Designing a minibinder against UPF0102 protein EDC39_11525

The target is the bacterial UPF0102 protein EDC39_11525: MSPHERQTLGSWGERMAAAYLRQKGLRILCTNYRTPVGEIDLVARNRRHLVFVEVKTRRGTGYGSPQEAVGSRKQRQIIRAAQWYINDRGASGLQPRFDVVAVLRFGDGARIEHIENAFGLPA

The starting binder is: DDDDEDEAFRKFLLKLFKKYRKKFKKFKKEYIKKNGLPPLTDEEFVDRLVKDDDNYKYIYRFLQALAAQ

Modelled complex:
């Protein structure tokens, strides 16, 4: 975190999500992956999954499921960008997975909710 | 802009279908069967995938096939 950068709640939330995912054993492959068809906040992996992550950051006592908050248009954009990513970078045999990480800011602290397989369809 | 993103994705899919012909033919055949459709050209199939929001599930299944190679 840049000590002089207090730009957005979103940037802070993404850094918190990345740190959280690393502690859970995932390796961050890419941040802010942008394509003509959509964008992905974080791309990560473990031994079995290539994980495309949407990060949602809120202040205070936000309520509601992160899965319910990601609308169909945003899910479409993320899935399209994931196809772009796999064509561009490969998947190395890993199974794609779409997660949501919700970061709730309380003063100097954060609470993180991680929803694995938040969207997409069973095969 | 939604129209620009859709056009970019259409072009991207057409390139992907040329690159991954065997996987593409398999998923096109499954799509046609599940939706009770007559044979489609590749362009007609791509147009349907891009324009119909309910088709994101087929896009997702194609993604899984690409990842498995």
């Amino acid at each position: 975190m840049s000590p002089h950068e207090r730009q957005t709640l979103g940037s802070w939330g993404e850094r918190m999500a990345a740190a959280y995912l690393r502690q859970k054993g995932l390796r961050i492959l890419c941040t802010n992956y942008r394509t003509p068809v959509g964008e992905i906040d974080l791309v990560a992996r473990n031994r079995r999954h290539l994980v495309f992550v949407e990060v949602k950051t809120r202040r205070g006592t936000g309520y509601g499921s992160p899965q319910e908050a990601v609308g169909s248009r945003k899910q479409r954009q993320i899935i399209r960008a994931a196809q772009w990513y796999i064509n561009d970078r490969g998947a190395s045999g890993l199974q794609p997975r779409f997660d949501v990480v919700a970061v709730l800011r309380f003063g100097d602290g954060a609470r993180i909710e991680h929803i694995e397989n938040a969207f997409g369809l069973p095969a | 802009d939604d129209d620009d993103e859709d056009e970019a994705f259409r072009k991207f899919l057409l390139k992907l279908f040329k690159k991954y012909r065997k996987k593409f033919k398999k998923f096109k055949k499954e799509y046609i069967k599940k939706n009770g459709l007559p044979p489609l050209t590749d362009e007609e199939f791509v147009d349907r995938l891009v324009k119909d929001d309910d088709n994101y599930k087929y896009i997702y299944r194609f993604l899984q096939a690409l990842a498995a190679q």

Every structure and binding outcome described here is a computational prediction, not a measurement.

What happens when the binder's Phe9, in helix 1, changes to Tyr and Asp54, in helix 4, to Ser? Predicted affinity rises sharply, and this variant becomes the working design. Tyr9 still lies against the target's Val37 and Arg80 and adds a hydrogen bond to Gln83, while binder Tyr56 gains contact with target Ile79. Position 54 has no lasting contact either way, so the new tyrosine hydroxyl is the likelier cause, though it is not tested alone.

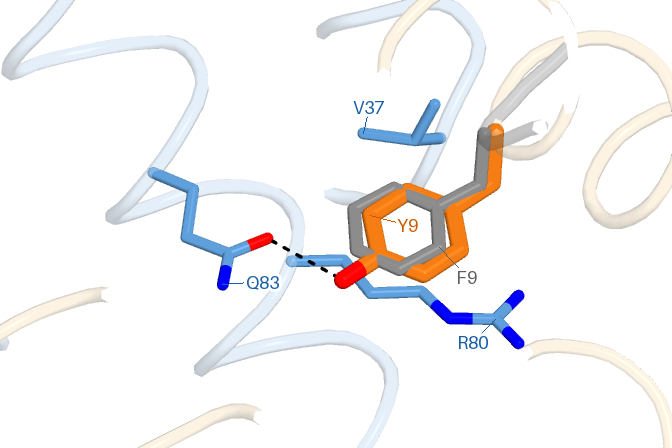
Phe9 to Tyr, with the old side chain gray, the new one orange and target Val37, Arg80 and Gln83 blue. Dashes in these pictures mark polar contacts in a single prediction; the text counts only contacts that most of the models share.

What follows from changing Glu5 to Met and Tyr9 to Asp, both in helix 1? Predicted affinity falls steeply. The old side chains hydrogen-bond to target Gln77 and Gln83, but the variant cannot be placed reliably, so its contacts are unknown.

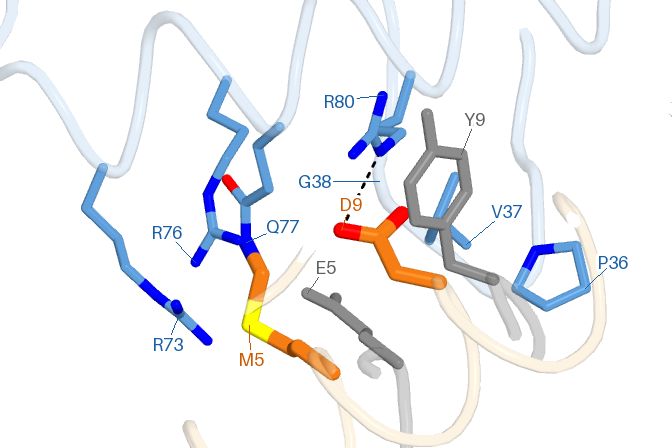
Tyr9 to Asp and Glu5 to Met, near target Val37, Gln77 and Arg80.

How does the binder fare with Asp2 to Thr, Tyr9 to Glu and Ala67 to Phe? These substitutions are predicted to destabilize the complex greatly. No trustworthy pose emerges to explain why. Both this variant and the previous one replace the Tyr9 ring with an acid, a plausible shared cause.

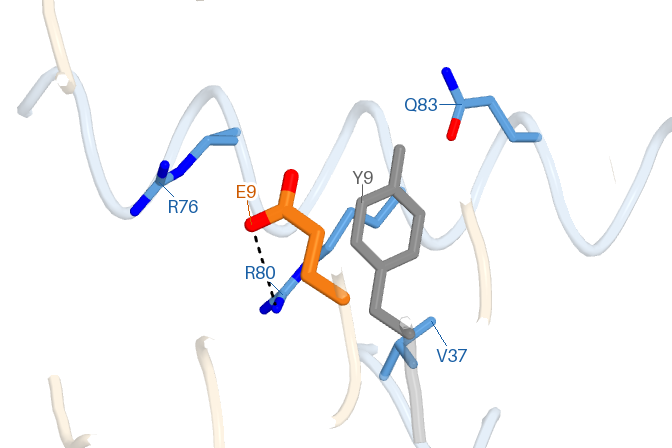
Tyr9 to Glu, near target Val37, Arg80 and Gln83.

What about Glu5 to Val with Ile59 to Met in helix 4? Predicted affinity holds about level, and neither is kept. Val5 trades a hydrogen bond to target Gln77 for nonpolar contact with Val37. Met59 loses contact with target Ile79 but retains the backbone hydrogen bond to Gln83.

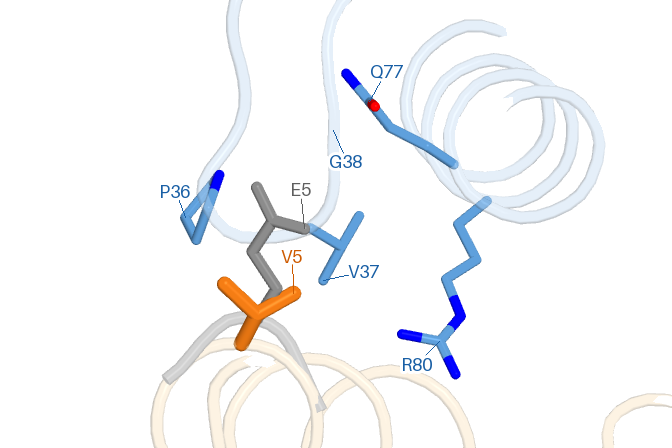
Glu5 to Val, near target Val37 and Gln77.

How does helix 4 respond to Ile59 to Thr, Leu63 to Arg and Leu66 to Phe? Predicted affinity falls a long way. Leu63 nestles among target Ala82, Gln83, Ile86, Pro96 and Phe98, whereas Arg63 meets only Gln83, suggesting that this largely nonpolar patch suits a charge poorly. Positions 59 and 66 also disengage, and binder Leu16 and Lys19 lose target Asn87, so the blame may be shared.

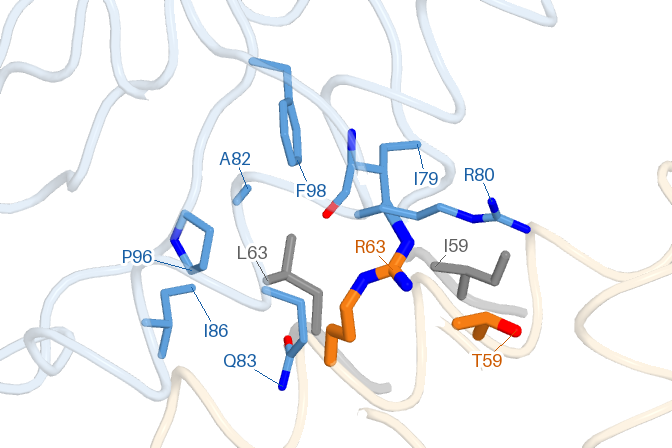
Leu63 to Arg and Ile59 to Thr, near target Ile79, Gln83, Ile86 and Phe98.

What does Gln64 to Tyr, in helix 4, do alone? It is predicted to stabilize the complex and joins the working design. Gln64 has no persistent partner, but the tyrosine rests against target Pro96 and Leu121 and hydrogen-bonds to the Leu121 backbone. Binder Tyr56 and Tyr60 also gain hydrogen bonds to target Arg80 and Gln75, respectively, so some benefit may be indirect.

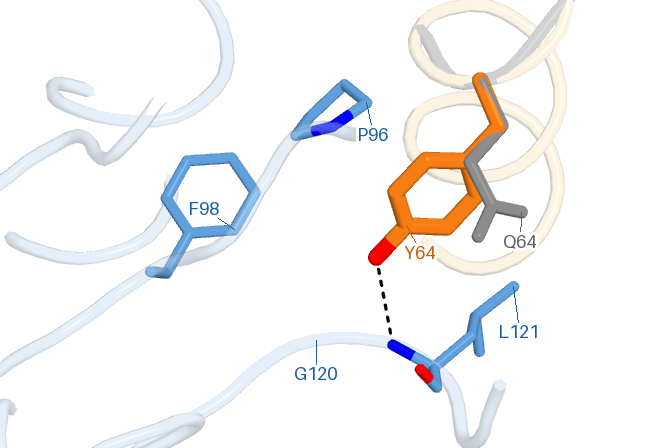
Gln64 to Tyr, near target Pro96 and Leu121.

And if Tyr64 changes to Leu? Predicted affinity falls, so Tyr64 stays. Leucine still touches target Pro96 but loses Leu121, and the new hydrogen bonds from binder Tyr56 and Tyr60 disappear. Nonpolar character alone apparently cannot replace the ring's reach.

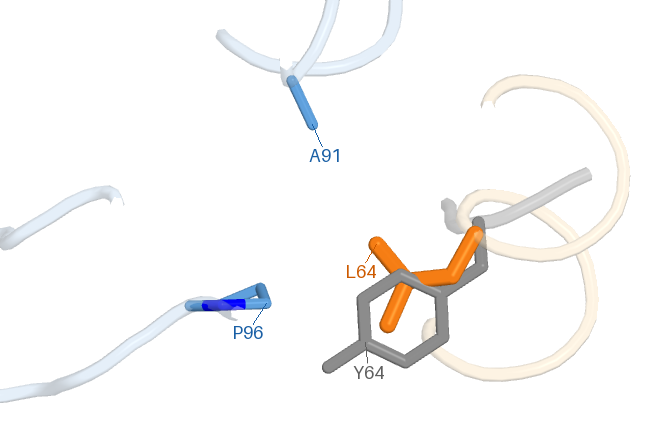
Tyr64 to Leu, near target Ala91 and Pro96, with the old binder laid onto the new pose.

What comes of Asp2 to Trp in helix 1 with Tyr60 to Met in helix 4? The pair is predicted to destabilize the complex. Trp2 gives up a salt bridge to target Arg73, although binder Asp3 takes it over. Met60 keeps target Ile79 and Phe98 but loses Gln75, Gly120 and Leu121, perhaps because a flexible chain covers less surface than a ring.

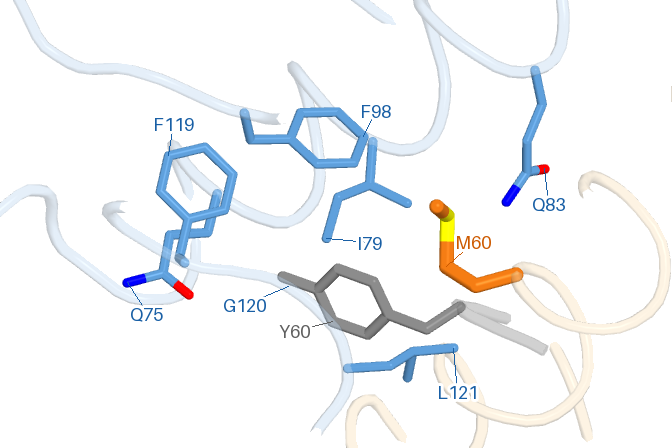
Tyr60 to Met, near target Gln75, Ile79, Phe98 and Leu121.

What is the effect of Asp53 to Pro, Lys57 to Ala and Tyr60 to Phe, all in helix 4? Predicted affinity rises, and all three enter the working design. The binder shifts on the target. Pro53 exchanges a salt bridge with target Arg76 for contact with Pro122, and binder Asp2 picks up that arginine. Position 57 only grazes target Leu121, before and after.

Lacking a hydroxyl, Phe60 loses the bond to target Gln75 and settles among Ile79, Ala82, Gln83, Ile86, Pro96 and Leu121, a mostly nonpolar setting that should suit it. Binder Leu16 and Lys19 release target Asn87. With so much moving, no single substitution can claim the gain.

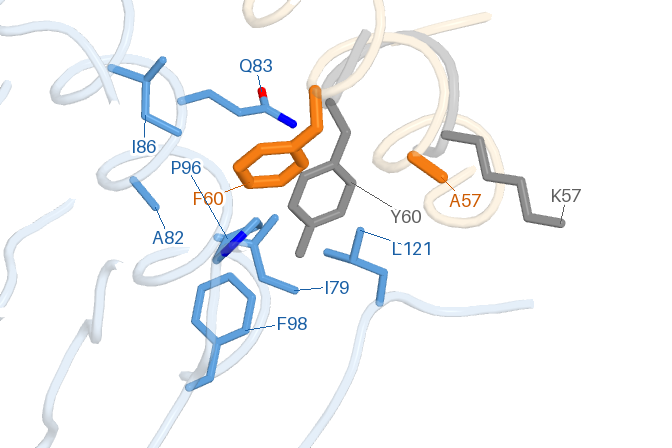
Tyr60 to Phe and Lys57 to Ala, near target Ile79, Ile86 and Leu121, with the old binder laid onto the new pose.

Where do Leu14 to Met, Arg21 to Pro and Tyr64 to Phe lead? Predicted affinity is essentially unchanged, and none is retained. Positions 14 and 21, in helices 1 and 2, do not engage the target. In the shifted pose, either ring at 64 touches target Ile86, Ala91 and Pro96, but only tyrosine bonds to the Leu94 backbone, so its hydroxyl seems dispensable.

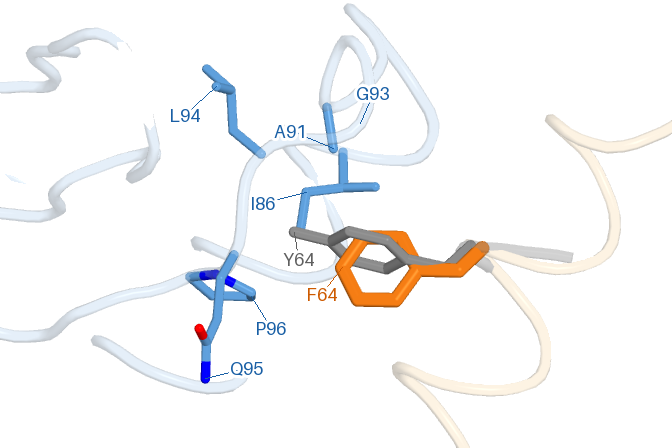
Tyr64 to Phe, near target Ile86, Ala91, Leu94 and Pro96.

What if Glu5 changes to Thr, Tyr56 to Leu and Phe60 to Ser? Predicted affinity falls. Thr5 touches target Val37 in place of Arg73 and Gln77, and Leu56 loses target Arg80 and Pro122. Ser60 hydrogen-bonds to target Gln83 and keeps Leu121, which probably cannot make up for the ring's broad contact.

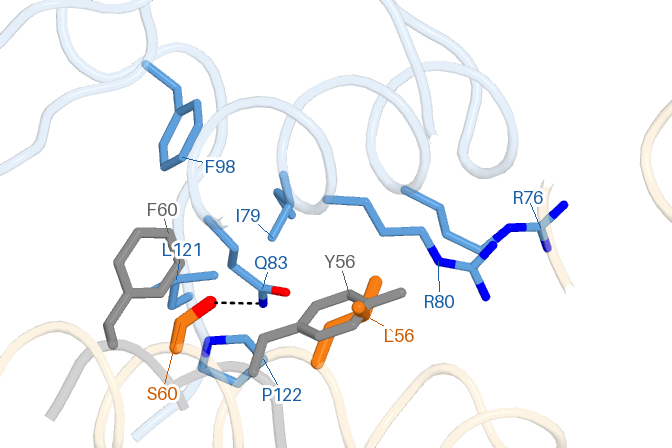
Tyr56 to Leu and Phe60 to Ser, near target Ile79, Arg80, Gln83 and Leu121.

How does helix 1 take Asp2 to Leu and Phe12 to Asn? The variant is predicted to destabilize the complex severely. Uncharged Leu2 cannot form the salt bridges to target Arg73 and Arg76. Phe12 spans target Gln83, Trp84 and Asn87, while the smaller, polar asparagine reaches only Trp84. Either loss could matter.

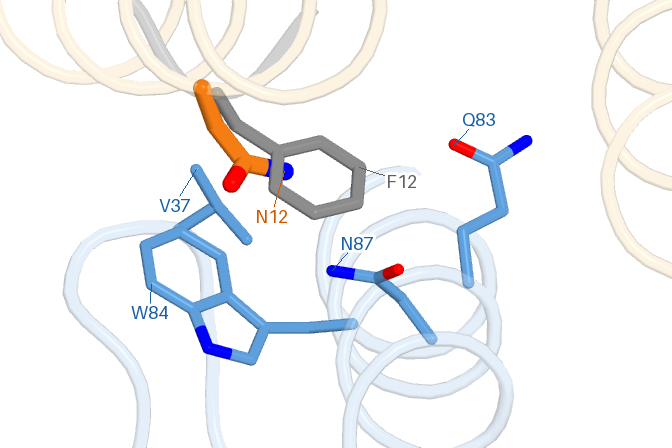
Phe12 to Asn, near target Gln83, Trp84 and Asn87.

What does Asp2 to Glu do by itself? Predicted affinity stays much the same, and Asp2 remains. The longer acid keeps the salt bridge to target Arg76 and simply leans against Arg73, so either acid appears to serve.

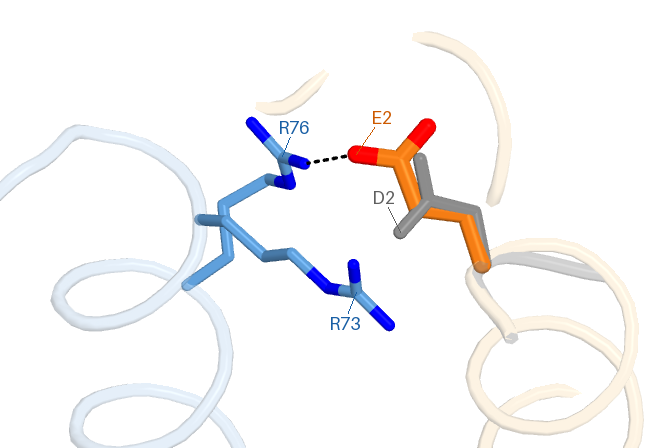
Asp2 to Glu, near target Arg73 and Arg76.

And Tyr56 to Phe alone, in helix 4? The predicted stability of the complex hardly moves, and Tyr56 is kept. The ring still contacts target Arg76, Ile79, Arg80 and Pro122. The hydrogen bond to Arg80 goes and a backbone bond to target Gln83 appears, suggesting that the hydroxyl is optional.

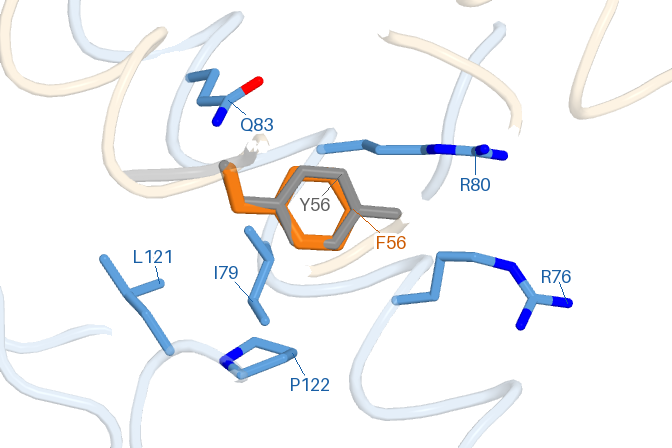
Tyr56 to Phe, near target Arg76, Ile79, Arg80 and Pro122.

What results from Val50 to Gln in helix 3, with Pro53 to Ile and Phe60 to Gly? Predicted affinity falls sharply. Glycine has no side chain to fill the space Phe60 occupies, a likely contributor. However, position 50 also loses its backbone hydrogen bond to target Arg80, Ile53 meets target Ile79 instead of Pro122, and binder Asp2 and Glu5 lose salt bridges.

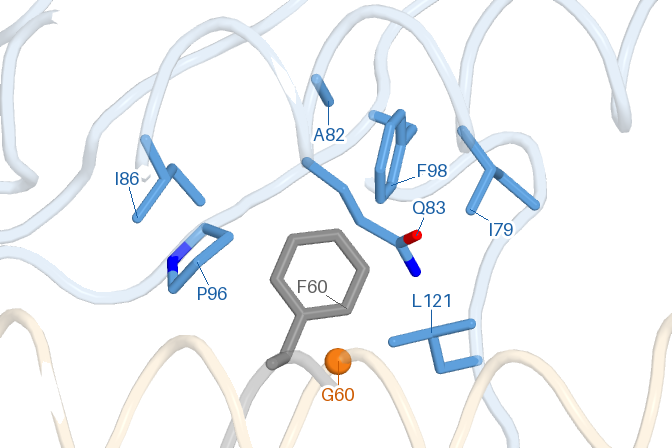
Phe60 to Gly, near target Ile79, Ala82, Ile86 and Pro96.

How does Ser54 to Trp combine with Tyr56 to Phe? Together they are predicted to destabilize the complex. Ser54 only brushes target Pro122 and Ala123, whereas Trp54 sits against Ala123, and binder Pro53 and Phe56 both lose Pro122. Since Phe56 alone is neutral, the bulky tryptophan is the probable cause.

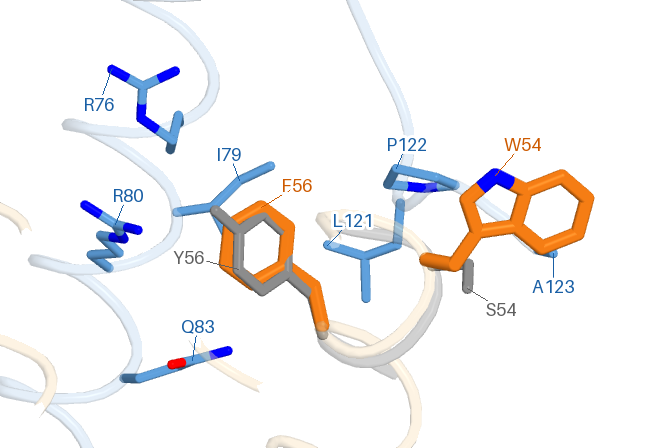
Tyr56 to Phe and Ser54 to Trp, near target Arg80, Pro122 and Ala123.

What happens with Tyr9 to Ala and Tyr56 to Asn? There is a large fall in predicted affinity. Ala9 keeps target Arg80 but loses Val37 and Gln83. Asn56 touches target Ile79 and bonds to Gln83, yet leaves Arg76, Arg80 and Pro122. A new hydrogen bond seems poor compensation for removing both rings.

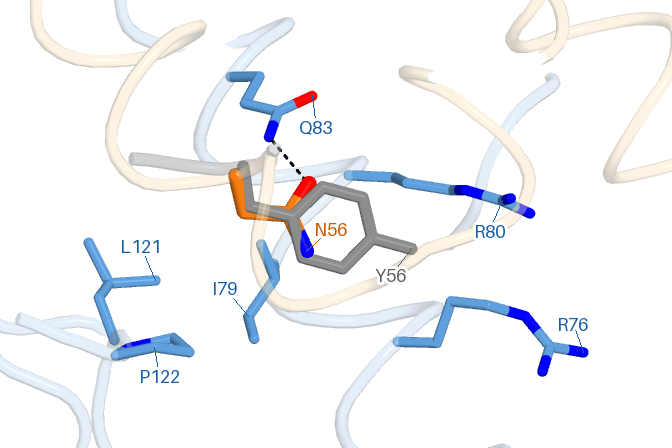
Tyr56 to Asn, near target Arg76, Ile79, Arg80 and Gln83.

What do Glu5 to Leu and Phe12 to Leu bring? They are predicted to destabilize the complex greatly. Leu5 touches target Val37 and Gln77 but forfeits the Arg73 salt bridge and the Gln77 hydrogen bond. Leu12, like Asn12, keeps only target Trp84. That parallel points to a need for the ring, although position 12 never changes alone.

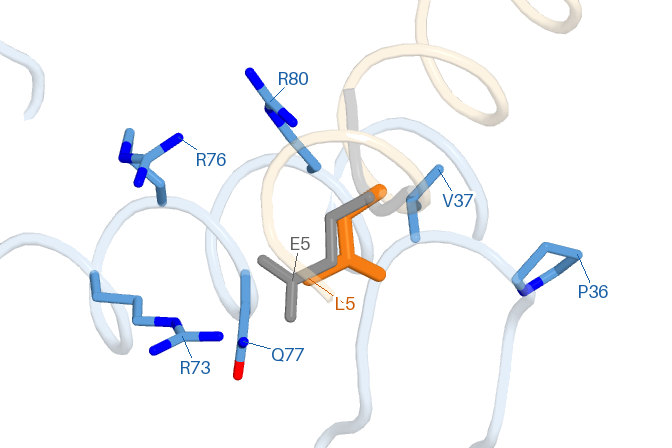
Glu5 to Leu, near target Val37, Arg73 and Gln77.

The best design overall carries Phe9 to Tyr, Asp53 to Pro, Asp54 to Ser, Lys57 to Ala, Tyr60 to Phe and Gln64 to Tyr. Its interface is modelled with confidence, and its predicted affinity is far above that of the start.

Its sequence is: DDDDEDEAYRKFLLKLFKKYRKKFKKFKKEYIKKNGLPPLTDEEFVDRLVKDPSNYAYIFRFLYALAAQ

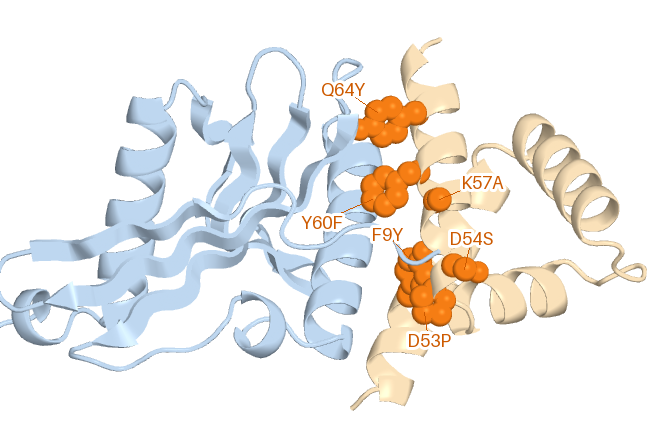
The final complex, with the target pale blue, the binder pale orange and side chains that differ from the start as orange spheres.

Against this target, the predictions favor an interface carried by binder helices 1 and 4. Helix 1 does well with acids at 2, 5 and 6 facing target Arg73, Arg76 and Arg80, tyrosine at 9 reaching target Gln83, and phenylalanine at 12 beside target Trp84. Helix 4 does well with phenylalanine at 60 and leucine at 63 near target Ile86, flanked by tyrosine or phenylalanine at 56 and 64. Though most of the evidence comes from combined substitutions, the predictions argue against an acid at 9, arginine at 63, tryptophan at 54, and nonaromatic replacements at 9, 12, 56, 60 or 64.